# Fitting a nanobody to a nucleotidyltransferase

How can a binder cover oily side chains without cutting their charged neighbours off from water or a partner? That is the problem at this largely helical site on a nucleotidyltransferase from the Microgenomates group. All structures and outcomes here are model predictions, not experimental results.

Target sequence: MTYVDRLTELKKALGRLKEAIPEVQNQLEKDGAIQRFEFVFELVWKTLKDYAEDRGRFDGASPKDAFRVAADLGLIDNPLIWFDFLKNRNEATHLYNEQKAEEIFLQIPDFIVSVENLISKISKA

Starting nanobody: QVQLQESGGGLVQAGGSLRLSCKASGITSRILLTTWYRQAPGKERELVALIKSDGTTYTVDSVKGRFTISRDNVQNTVYLEMNNLKPEDTAVYYCNALVRGKSPQYWGQGTQVTVSS

This is the structural model for those sequences.
């Protein structure tokens, strides 16, 4: 799959996450938004992996490797923010903890802005 | 319960400036995040800028450098300073507060911004 094809999937998934966030009213909807966050996160780092591979710049195996290369390529400003998103994605598999779910949900708007800015930079590159 | 009141919208010529206000009342110590959204006719609501309780801000690239979000903790008011306005910025602007607890968010009623050429 080319990074362009994965970028198309990423835009669709981001759209679905963006639709959900304003509508969240209860814990069930919050959990659903967190699952959409997880899916978007996977598409982000895999898009970056595919982009970097196209340029001979990716020889890693992890999301952190993808974010470091993306920073080197000028696609993201600060990989540390993306490491925080990775931490939240890893913790999302434990949704039975209501406090953790709240912490993850709080960061989803930050994540949406960050992904939109990334997509803008990929599109201009 | 948190209540949000937007103000500061109006008609402005391209290149002009407006300052939107989102005044919060009620149990305001529970607000974790304040976000400005906008919705143009026939379009989906889109996130514009946000400010977290720790003062950290995020702004979408399409308005970065033109829009600035800030907060006055004494007056419980979040501002969106909009400069160099373009017709594309025409929309209803809504503020949203993400609140600690089981009912996570509250909306203002919106304020119209119209930018004429």
């Amino acid at each position: 799959m080319t990074y362009v094809d994965r970028l198309t999937e990423l835009k669709k998934a981001l759209g679905r996450l963006k639709e959900a966030i304003p509508e969240v009213q209860n814990q069930l909807e919050k959990d659903g938004a967190i699952q959409r966050f997880e899916f978007v996160f996977e598409l982000v780092w895999k898009t970056l992996k595919d982009y970097a591979e196209d340029r001979g710049r990716f020889d890693g195996a992890s999301p952190k490797d993808a974010f470091r290369v993306a920073a080197d390529l000028g696609l993201i400003d600060n990989p540390l923010i993306w490491f925080d998103f990775l931490k939240n994605r890893n913790e999302a598999t434990h949704l039975y903890n209501e406090q953790k779910a709240e912490e993850i949900f709080l960061q989803i708007p930050d994540f949406i802005v960050s992904v939109e800015n990334l997509i803008s930079k990929i599109s201009k590159a | 319960q948190v209540q949000l009141q937007e103000s500061g919208g109006g008609l402005v010529q391209a290149g002009g400036s407006l300052r939107l206000s989102c005044k919060a009342s009620g149990i305001t110590s529970r607000i974790l995040l304040t976000t400005w959204y906008r919705q143009a006719p026939g379009k989906e609501r889109e996130l514009v800028a946000l400010i977290k309780s720790d003062g950290t801000t995020y702004t979408v690239d399409s308005v970065k450098g033109r829009f600035t979000i800030s907060r006055d903790n004494v007056q419980n008011t979040v501002y969106l300073e909009m400069n160099n306005l373009k017709p594309e910025d025409t929309a209803v602007y809504y503020c949203n507060a993400l609140v600690r607890g089981k009912s996570p968010q509250y909306w203002g009623q919106g304020t119209q911004v119209t930018v004429s050429s």

Numbering runs sequentially along each chain rather than following an antibody scheme. Every swap is made in the binder, on the best design so far, and is judged against that design. CDR1, CDR2 and CDR3 are the binder's variable loops.

## Leucine 33 to phenylalanine, leucine 98 to arginine, valine 99 to tyrosine

Do these swaps favour or disfavour complex formation? The prediction strongly disfavours it.

Originally, Leu33 in CDR1 rests on the target's Pro109, while Leu98 in CDR3 covers its Phe105 and Leu106. Val99 only grazes the target's Glu102. The variant has no reliable pose. Extra bulk and a charge may suit this oily patch poorly, but no single swap can be blamed.

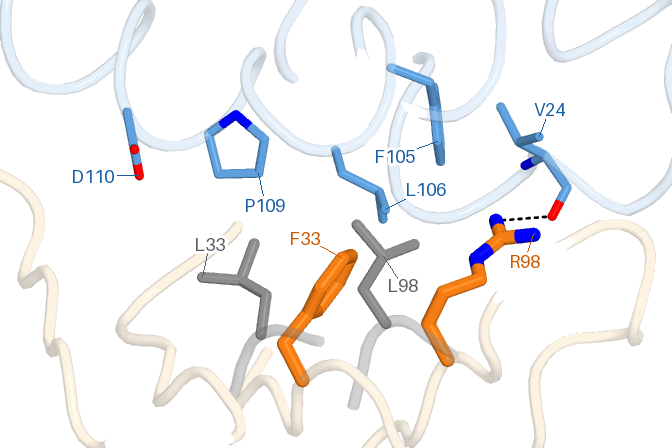
Leucine 98 to arginine and leucine 33 to phenylalanine near the target's Phe105, Leu106 and Pro109, with old side chains gray, new ones orange and target residues blue. Each close-up shows one of several predicted models, with close polar atoms joined by dashes; the discussion ignores those that don't recur across predictions.

## Glycine 101 to aspartate

Is this design an improvement? No, it is predicted to be a large step backward.

The backbone of Gly101 in CDR3 hydrogen-bonds to the target's Glu102. With aspartate, no convincing complex emerges. Charge repulsion or reduced backbone freedom could be responsible in this setting.

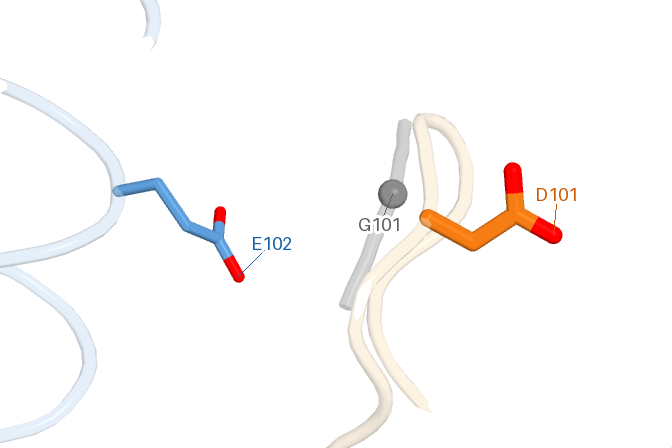
Glycine 101 to aspartate beside the target's Glu102.

## Leucine 33 to glutamate, leucine 98 to glycine, valine 99 to threonine

Is this variant predicted to be the better binder? No, it comes out far worse.

Both leucines that cover the target's Phe105, Leu106 and Pro109 are gone, and the pose becomes uncertain. Glutamate brings charge and glycine has no side chain, so lost nonpolar contact is a plausible cause.

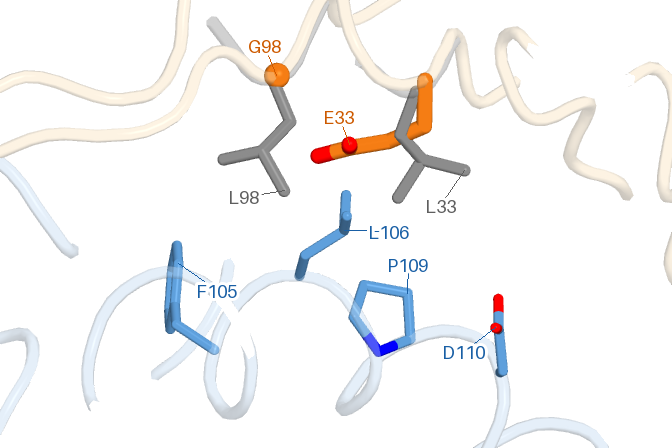
Leucine 33 to glutamate and leucine 98 to glycine, overlaid on the earlier pose near the target's Phe105, Leu106 and Pro109.

## Leucine 33 to glutamine, arginine 100 to tyrosine, serine 103 to alanine

Is this a stronger binder or a weaker one? A much weaker one, by prediction.

In CDR3, Arg100 and Ser103 only brush the target's Glu102 and Gln25, respectively. Putting polar glutamine against the target's Pro109 therefore looks more suspect, though the variant has no dependable pose to confirm this.

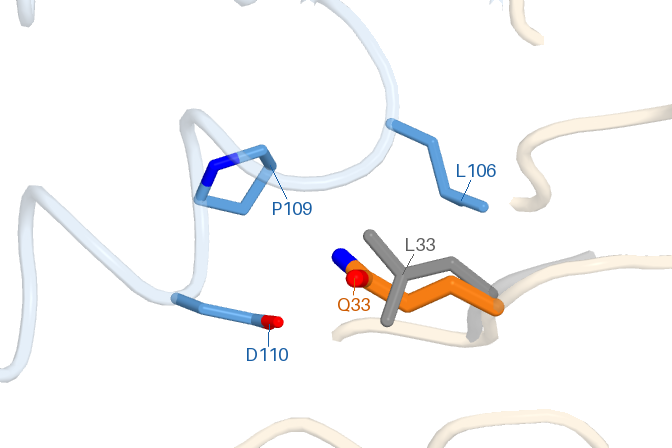
Leucine 33 to glutamine, overlaid on the earlier pose near the target's Leu106 and Pro109.

## Threonine 59 to valine, serine 103 to glutamate, proline 104 to alanine

What do these swaps do to binding? They are expected to weaken it.

Thr59 in CDR2 and Ser103 make little contact, but Pro104 in CDR3 lies against the target's Val24 and Gln25. Alanine offers less surface and rigidity, which may help explain why the variant's placement is uncertain.

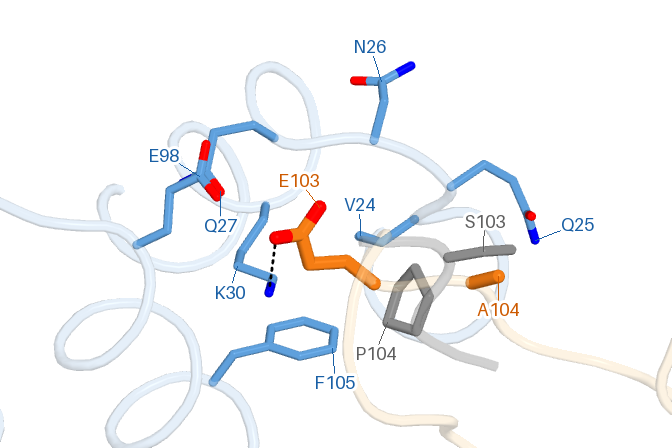
Proline 104 to alanine and serine 103 to glutamate near the target's Val24, Gln25 and Lys30.

## Threonine 59 to leucine

Would this binder hold on more firmly? No, about as firmly as before in the model.

Thr59 skims the target's Val113 and Asn117, and leucine finds no lasting contact. Elsewhere, the binder's Arg45 gains a salt bridge to the target's Glu23. Its Leu32 leaves the target's Leu106, and its Asp61 loses a hydrogen bond to the target's Asn117. These changes may offset one another.

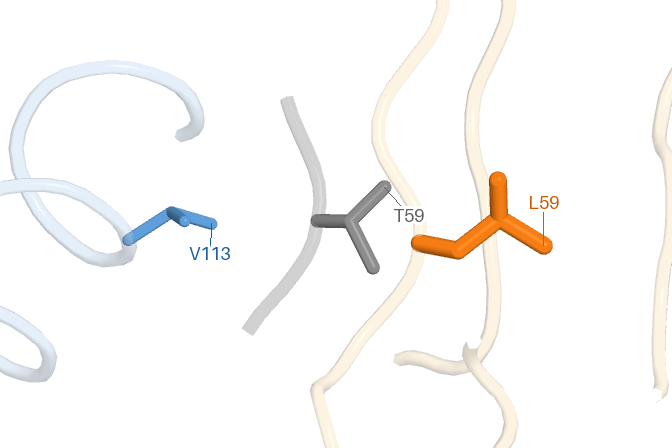
Threonine 59 to leucine near the target's Val113.

## Lysine 102 to serine

Does this swap favour or disfavour complex formation? Neither; the prediction is essentially unchanged.

Lys102 in CDR3 grazes the target's Gln25, Asn26 and Glu98, and serine still grazes the first two. The binder's Asp61 again loses a hydrogen bond, but the lysine's charge seems dispensable.

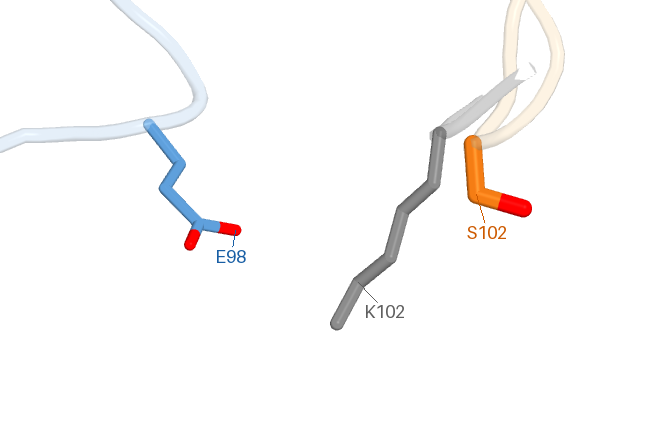
Lysine 102 to serine near the target's Glu98.

## Leucine 98 to methionine

Does this design improve on the best design so far? Yes, it is a predicted improvement.

Methionine keeps leucine's contacts with the target's Phe105 and Leu106 and also reaches its Pro109. A longer, flexible, nonpolar chain apparently fits this patch more fully. Met98 is carried forward.

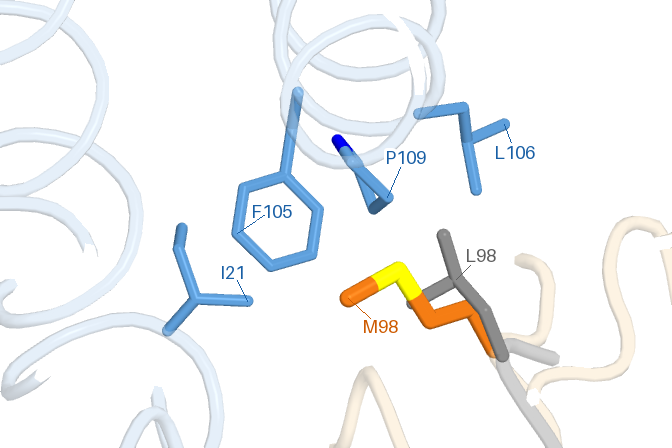
Leucine 98 to methionine among the target's Ile21, Phe105, Leu106 and Pro109.

## Leucine 50 to isoleucine, tyrosine 58 to arginine, glycine 101 to aspartate

Is this variant predicted to be the better binder? Yes, and all three swaps are kept.

In CDR2, Ile50 retains contact with the target's Pro109 and Asp110 and adds Val113. Arg58 lies against the target's Asp110 and Val113 as tyrosine does, but adds a salt bridge to Asp110 and a hydrogen bond to Ser114.

Asp101 has no steady contact, giving up glycine's backbone bonds to the target's Lys30 and Glu102, while the binder's Arg100 now pairs with that glutamate. The credit cannot be divided, but a swap that is harmful alone is evidently tolerated in this company.

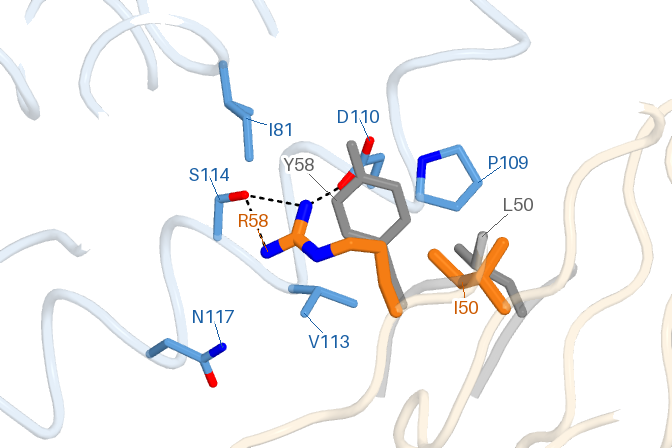
Tyrosine 58 to arginine and leucine 50 to isoleucine near the target's Pro109, Asp110, Val113 and Ser114.

## Leucine 32 to arginine, arginine 58 to lysine, methionine 98 to leucine

Does this design bind more strongly or more weakly? Far more weakly, the model suggests.

No trustworthy pose remains. Arginine puts charge where Leu32 in CDR1 meets the target's Leu106. Lysine keeps Arg58's charge but has fewer hydrogen-bond donors for the target's Asp110 and Ser114, and Leu98 undoes an earlier gain. All three may contribute.

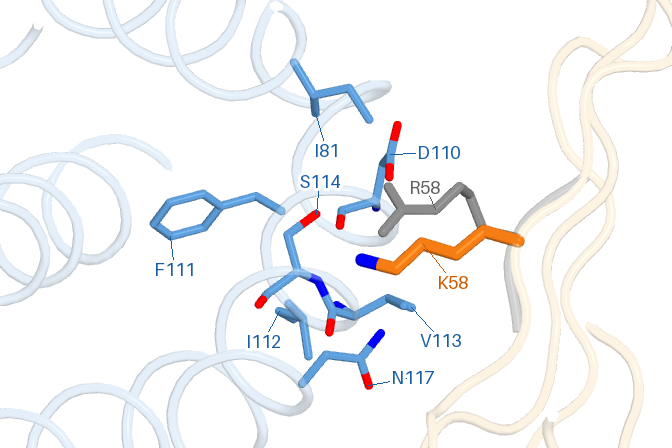
Arginine 58 to lysine, overlaid on the earlier pose near the target's Asp110, Val113 and Ser114.

## Leucine 32 to methionine, threonine 35 to leucine, threonine 59 to glycine

How do these swaps affect binding? They strengthen it in the prediction, and all are carried forward.

Met32 stays on the target's Leu106, and Gly59 remains peripheral. In CDR1, Thr35 has no steady contact, whereas Leu35 reaches the target's Pro109. The binder's Arg100 also settles against the target's Leu106, though Ile50 loses contact with the target's Asp110. Fuller nonpolar coverage is a likely reason for the shared gain.

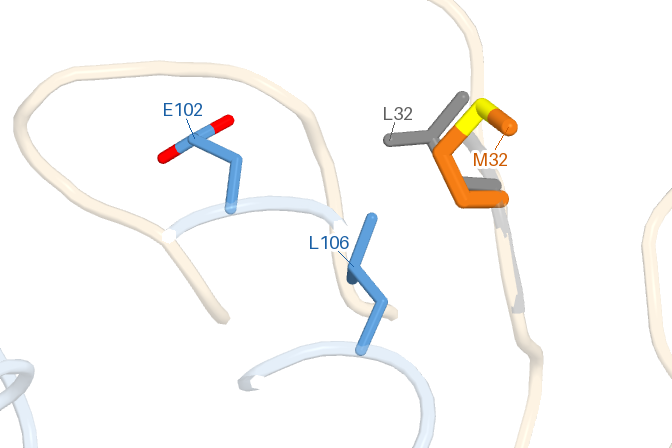
Leucine 32 to methionine near the target's Glu102 and Leu106.

## Aspartate 101 to glycine

Would restoring glycine give a firmer hold? No, the expected hold is far less firm.

In the best design so far, Asp101's backbone hydrogen-bonds to the target's Lys30. With glycine, the binder sits differently and bonds to the target's Glu23 instead. The starting design prefers glycine and this one aspartate, perhaps because the loop's best shape depends on the surrounding residues.

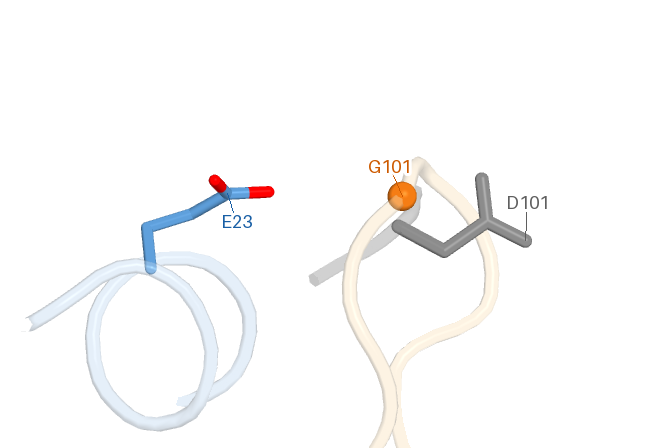
Aspartate 101 to glycine near the target's Glu23, with the old binder overlaid on the new pose.

## Leucine 35 to asparagine, glycine 59 to arginine, aspartate 101 to glutamate

Is complex formation favoured or disfavoured here? It is heavily disfavoured in the model.

Asparagine replaces an oily contact on the target's Pro109 with a polar group. Arginine adds bulk near the target's Val113, and glutamate lengthens the residue whose backbone meets its Lys30. Without a credible pose, their effects cannot be separated.

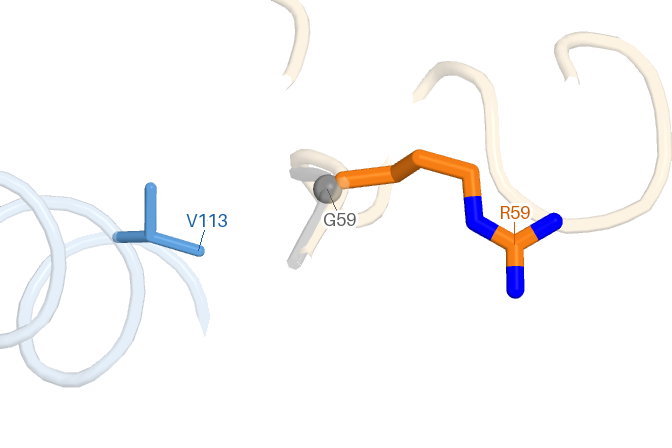
Glycine 59 to arginine, overlaid on the earlier pose near the target's Val113.

## Leucine 33 to methionine

Is this design an improvement? No, it is a major predicted setback.

Leu33 now lies against the target's Leu106 and Pro109. Methionine instead meets its Ile21, Phe105 and Pro109, with the whole binder repositioned. Both side chains are nonpolar, so leucine's branched shape probably helps set the pose.

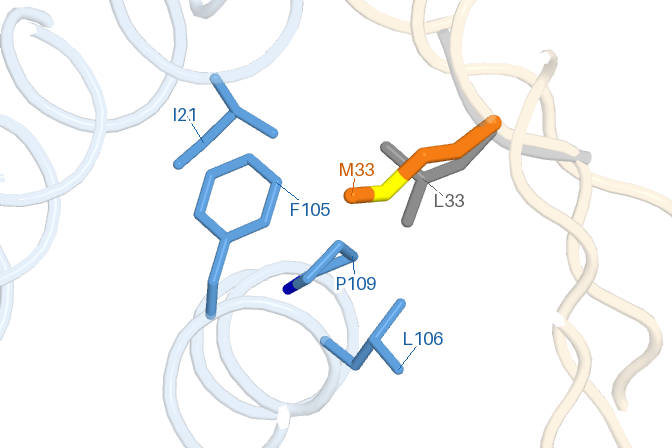
Leucine 33 to methionine near the target's Ile21, Phe105, Leu106 and Pro109, with the old binder overlaid on the new pose.

## Leucine 35 to phenylalanine, isoleucine 50 to leucine, arginine 100 to serine

Is this variant predicted to bind better? No, much worse.

Phe35 and Leu50 still touch the target's Pro109, but Ser100 gives up arginine's contact with its Leu106. The binder's Lys102 and Ser103 gain contacts, while its framework residues Leu47, Val60 and Asp61 lose interactions with the target's Pro109, Val113 and Asn117, respectively. The loop's gains apparently cannot cover these losses.

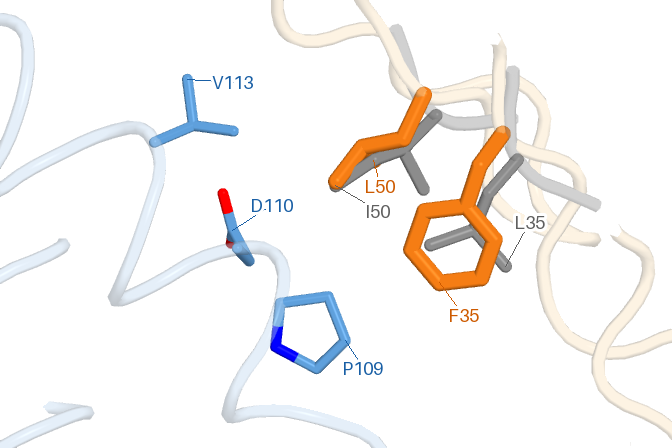
Isoleucine 50 to leucine and leucine 35 to phenylalanine near the target's Pro109, Asp110 and Val113.

## Leucine 33 to asparagine, glycine 59 to leucine, aspartate 101 to asparagine

Is this binder stronger or weaker? It is computed to be far weaker.

Asn33 trades nonpolar contact for a hydrogen bond to the backbone of the target's Leu106. Leu59 stays peripheral, and the backbone bond at position 101 moves from the target's Lys30 to its Glu102. The binder's Arg100 leaves the target's Leu106, and its Gln105 and Trp107 each lose an interaction with the target's Pro22. The new hydrogen bonds seem a poor exchange.

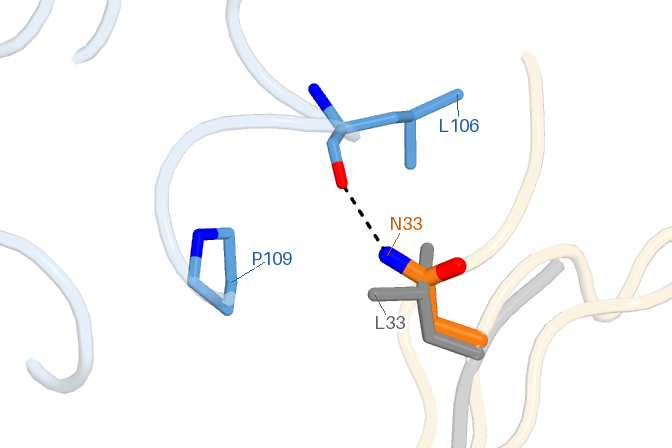
Leucine 33 to asparagine beside the target's Leu106 and Pro109.

## Lysine 52 to tyrosine, arginine 58 to tyrosine, proline 104 to isoleucine

What happens to binding with these swaps? It weakens sharply in the prediction.

Lys52 and Arg58 in CDR2 both form salt bridges to the target's Asp110, which neutral tyrosines cannot do. Isoleucine also replaces the rigid proline lying against the target's Val24, Gln25, Lys30 and Phe105. Either loss could explain why no reliable pose emerges.

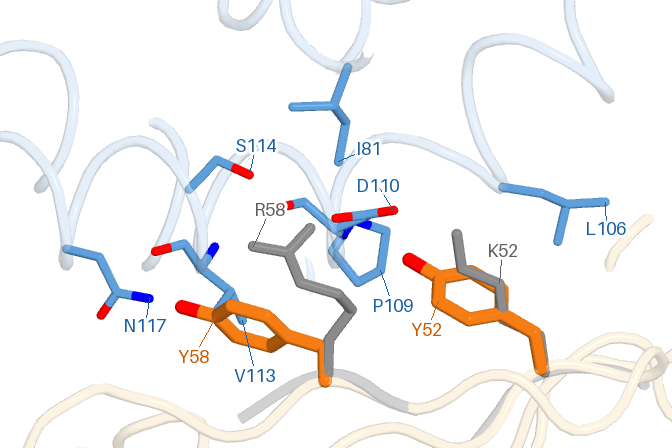
Arginine 58 to tyrosine and lysine 52 to tyrosine, overlaid on the earlier pose near the target's Asp110, Val113 and Ser114.

## What this target wants

The best design overall carries Met32, Leu35, Ile50, Arg58, Gly59, Met98 and Asp101. It is predicted to bind far better than the starting nanobody, with a confidently modelled interface.

Final sequence: QVQLQESGGGLVQAGGSLRLSCKASGITSRIMLTLWYRQAPGKERELVAIIKSDGTTRGVDSVKGRFTISRDNVQNTVYLEMNNLKPEDTAVYYCNAMVRDKSPQYWGQGTQVTVSS

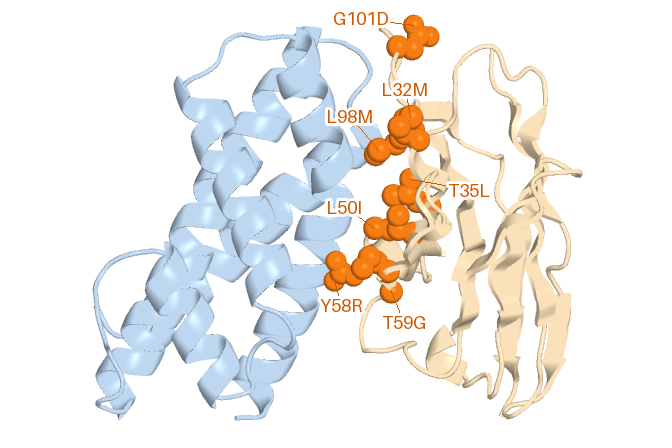
The final complex, with the target pale blue, the binder pale orange and side chains that differ from the start as orange spheres.

The predictions favor nonpolar side chains over the target's Phe105, Leu106, Pro109 and Val113, supplied by the binder's Met32, Leu33, Leu35, Leu47, Ile50, Val60 and Met98, with help from Arg100's long chain. Shape matters too: methionine beats leucine at position 98, but the reverse holds at 33.

Beside that patch, they favor positive partners for the target's Asp110, here Lys52 and Arg58. At one edge, the binder's Asp61 hydrogen-bonds to the target's Asn117. At the other, its Tyr37, Pro104, Gln105 and Trp107 hold the target's stretch from Ile21 to Gln25 through close contact and hydrogen bonds to the backbone.

The binder's positions 59 and 102 tolerate some change, while the choice at 101 depends on context, with aspartate favored in the final design. The predictions argue against replacing Leu33 or Pro104, putting polar or charged side chains at 32, 35 or 98, and removing the positive pair at 52 and 58, although most of that evidence comes from combined swaps.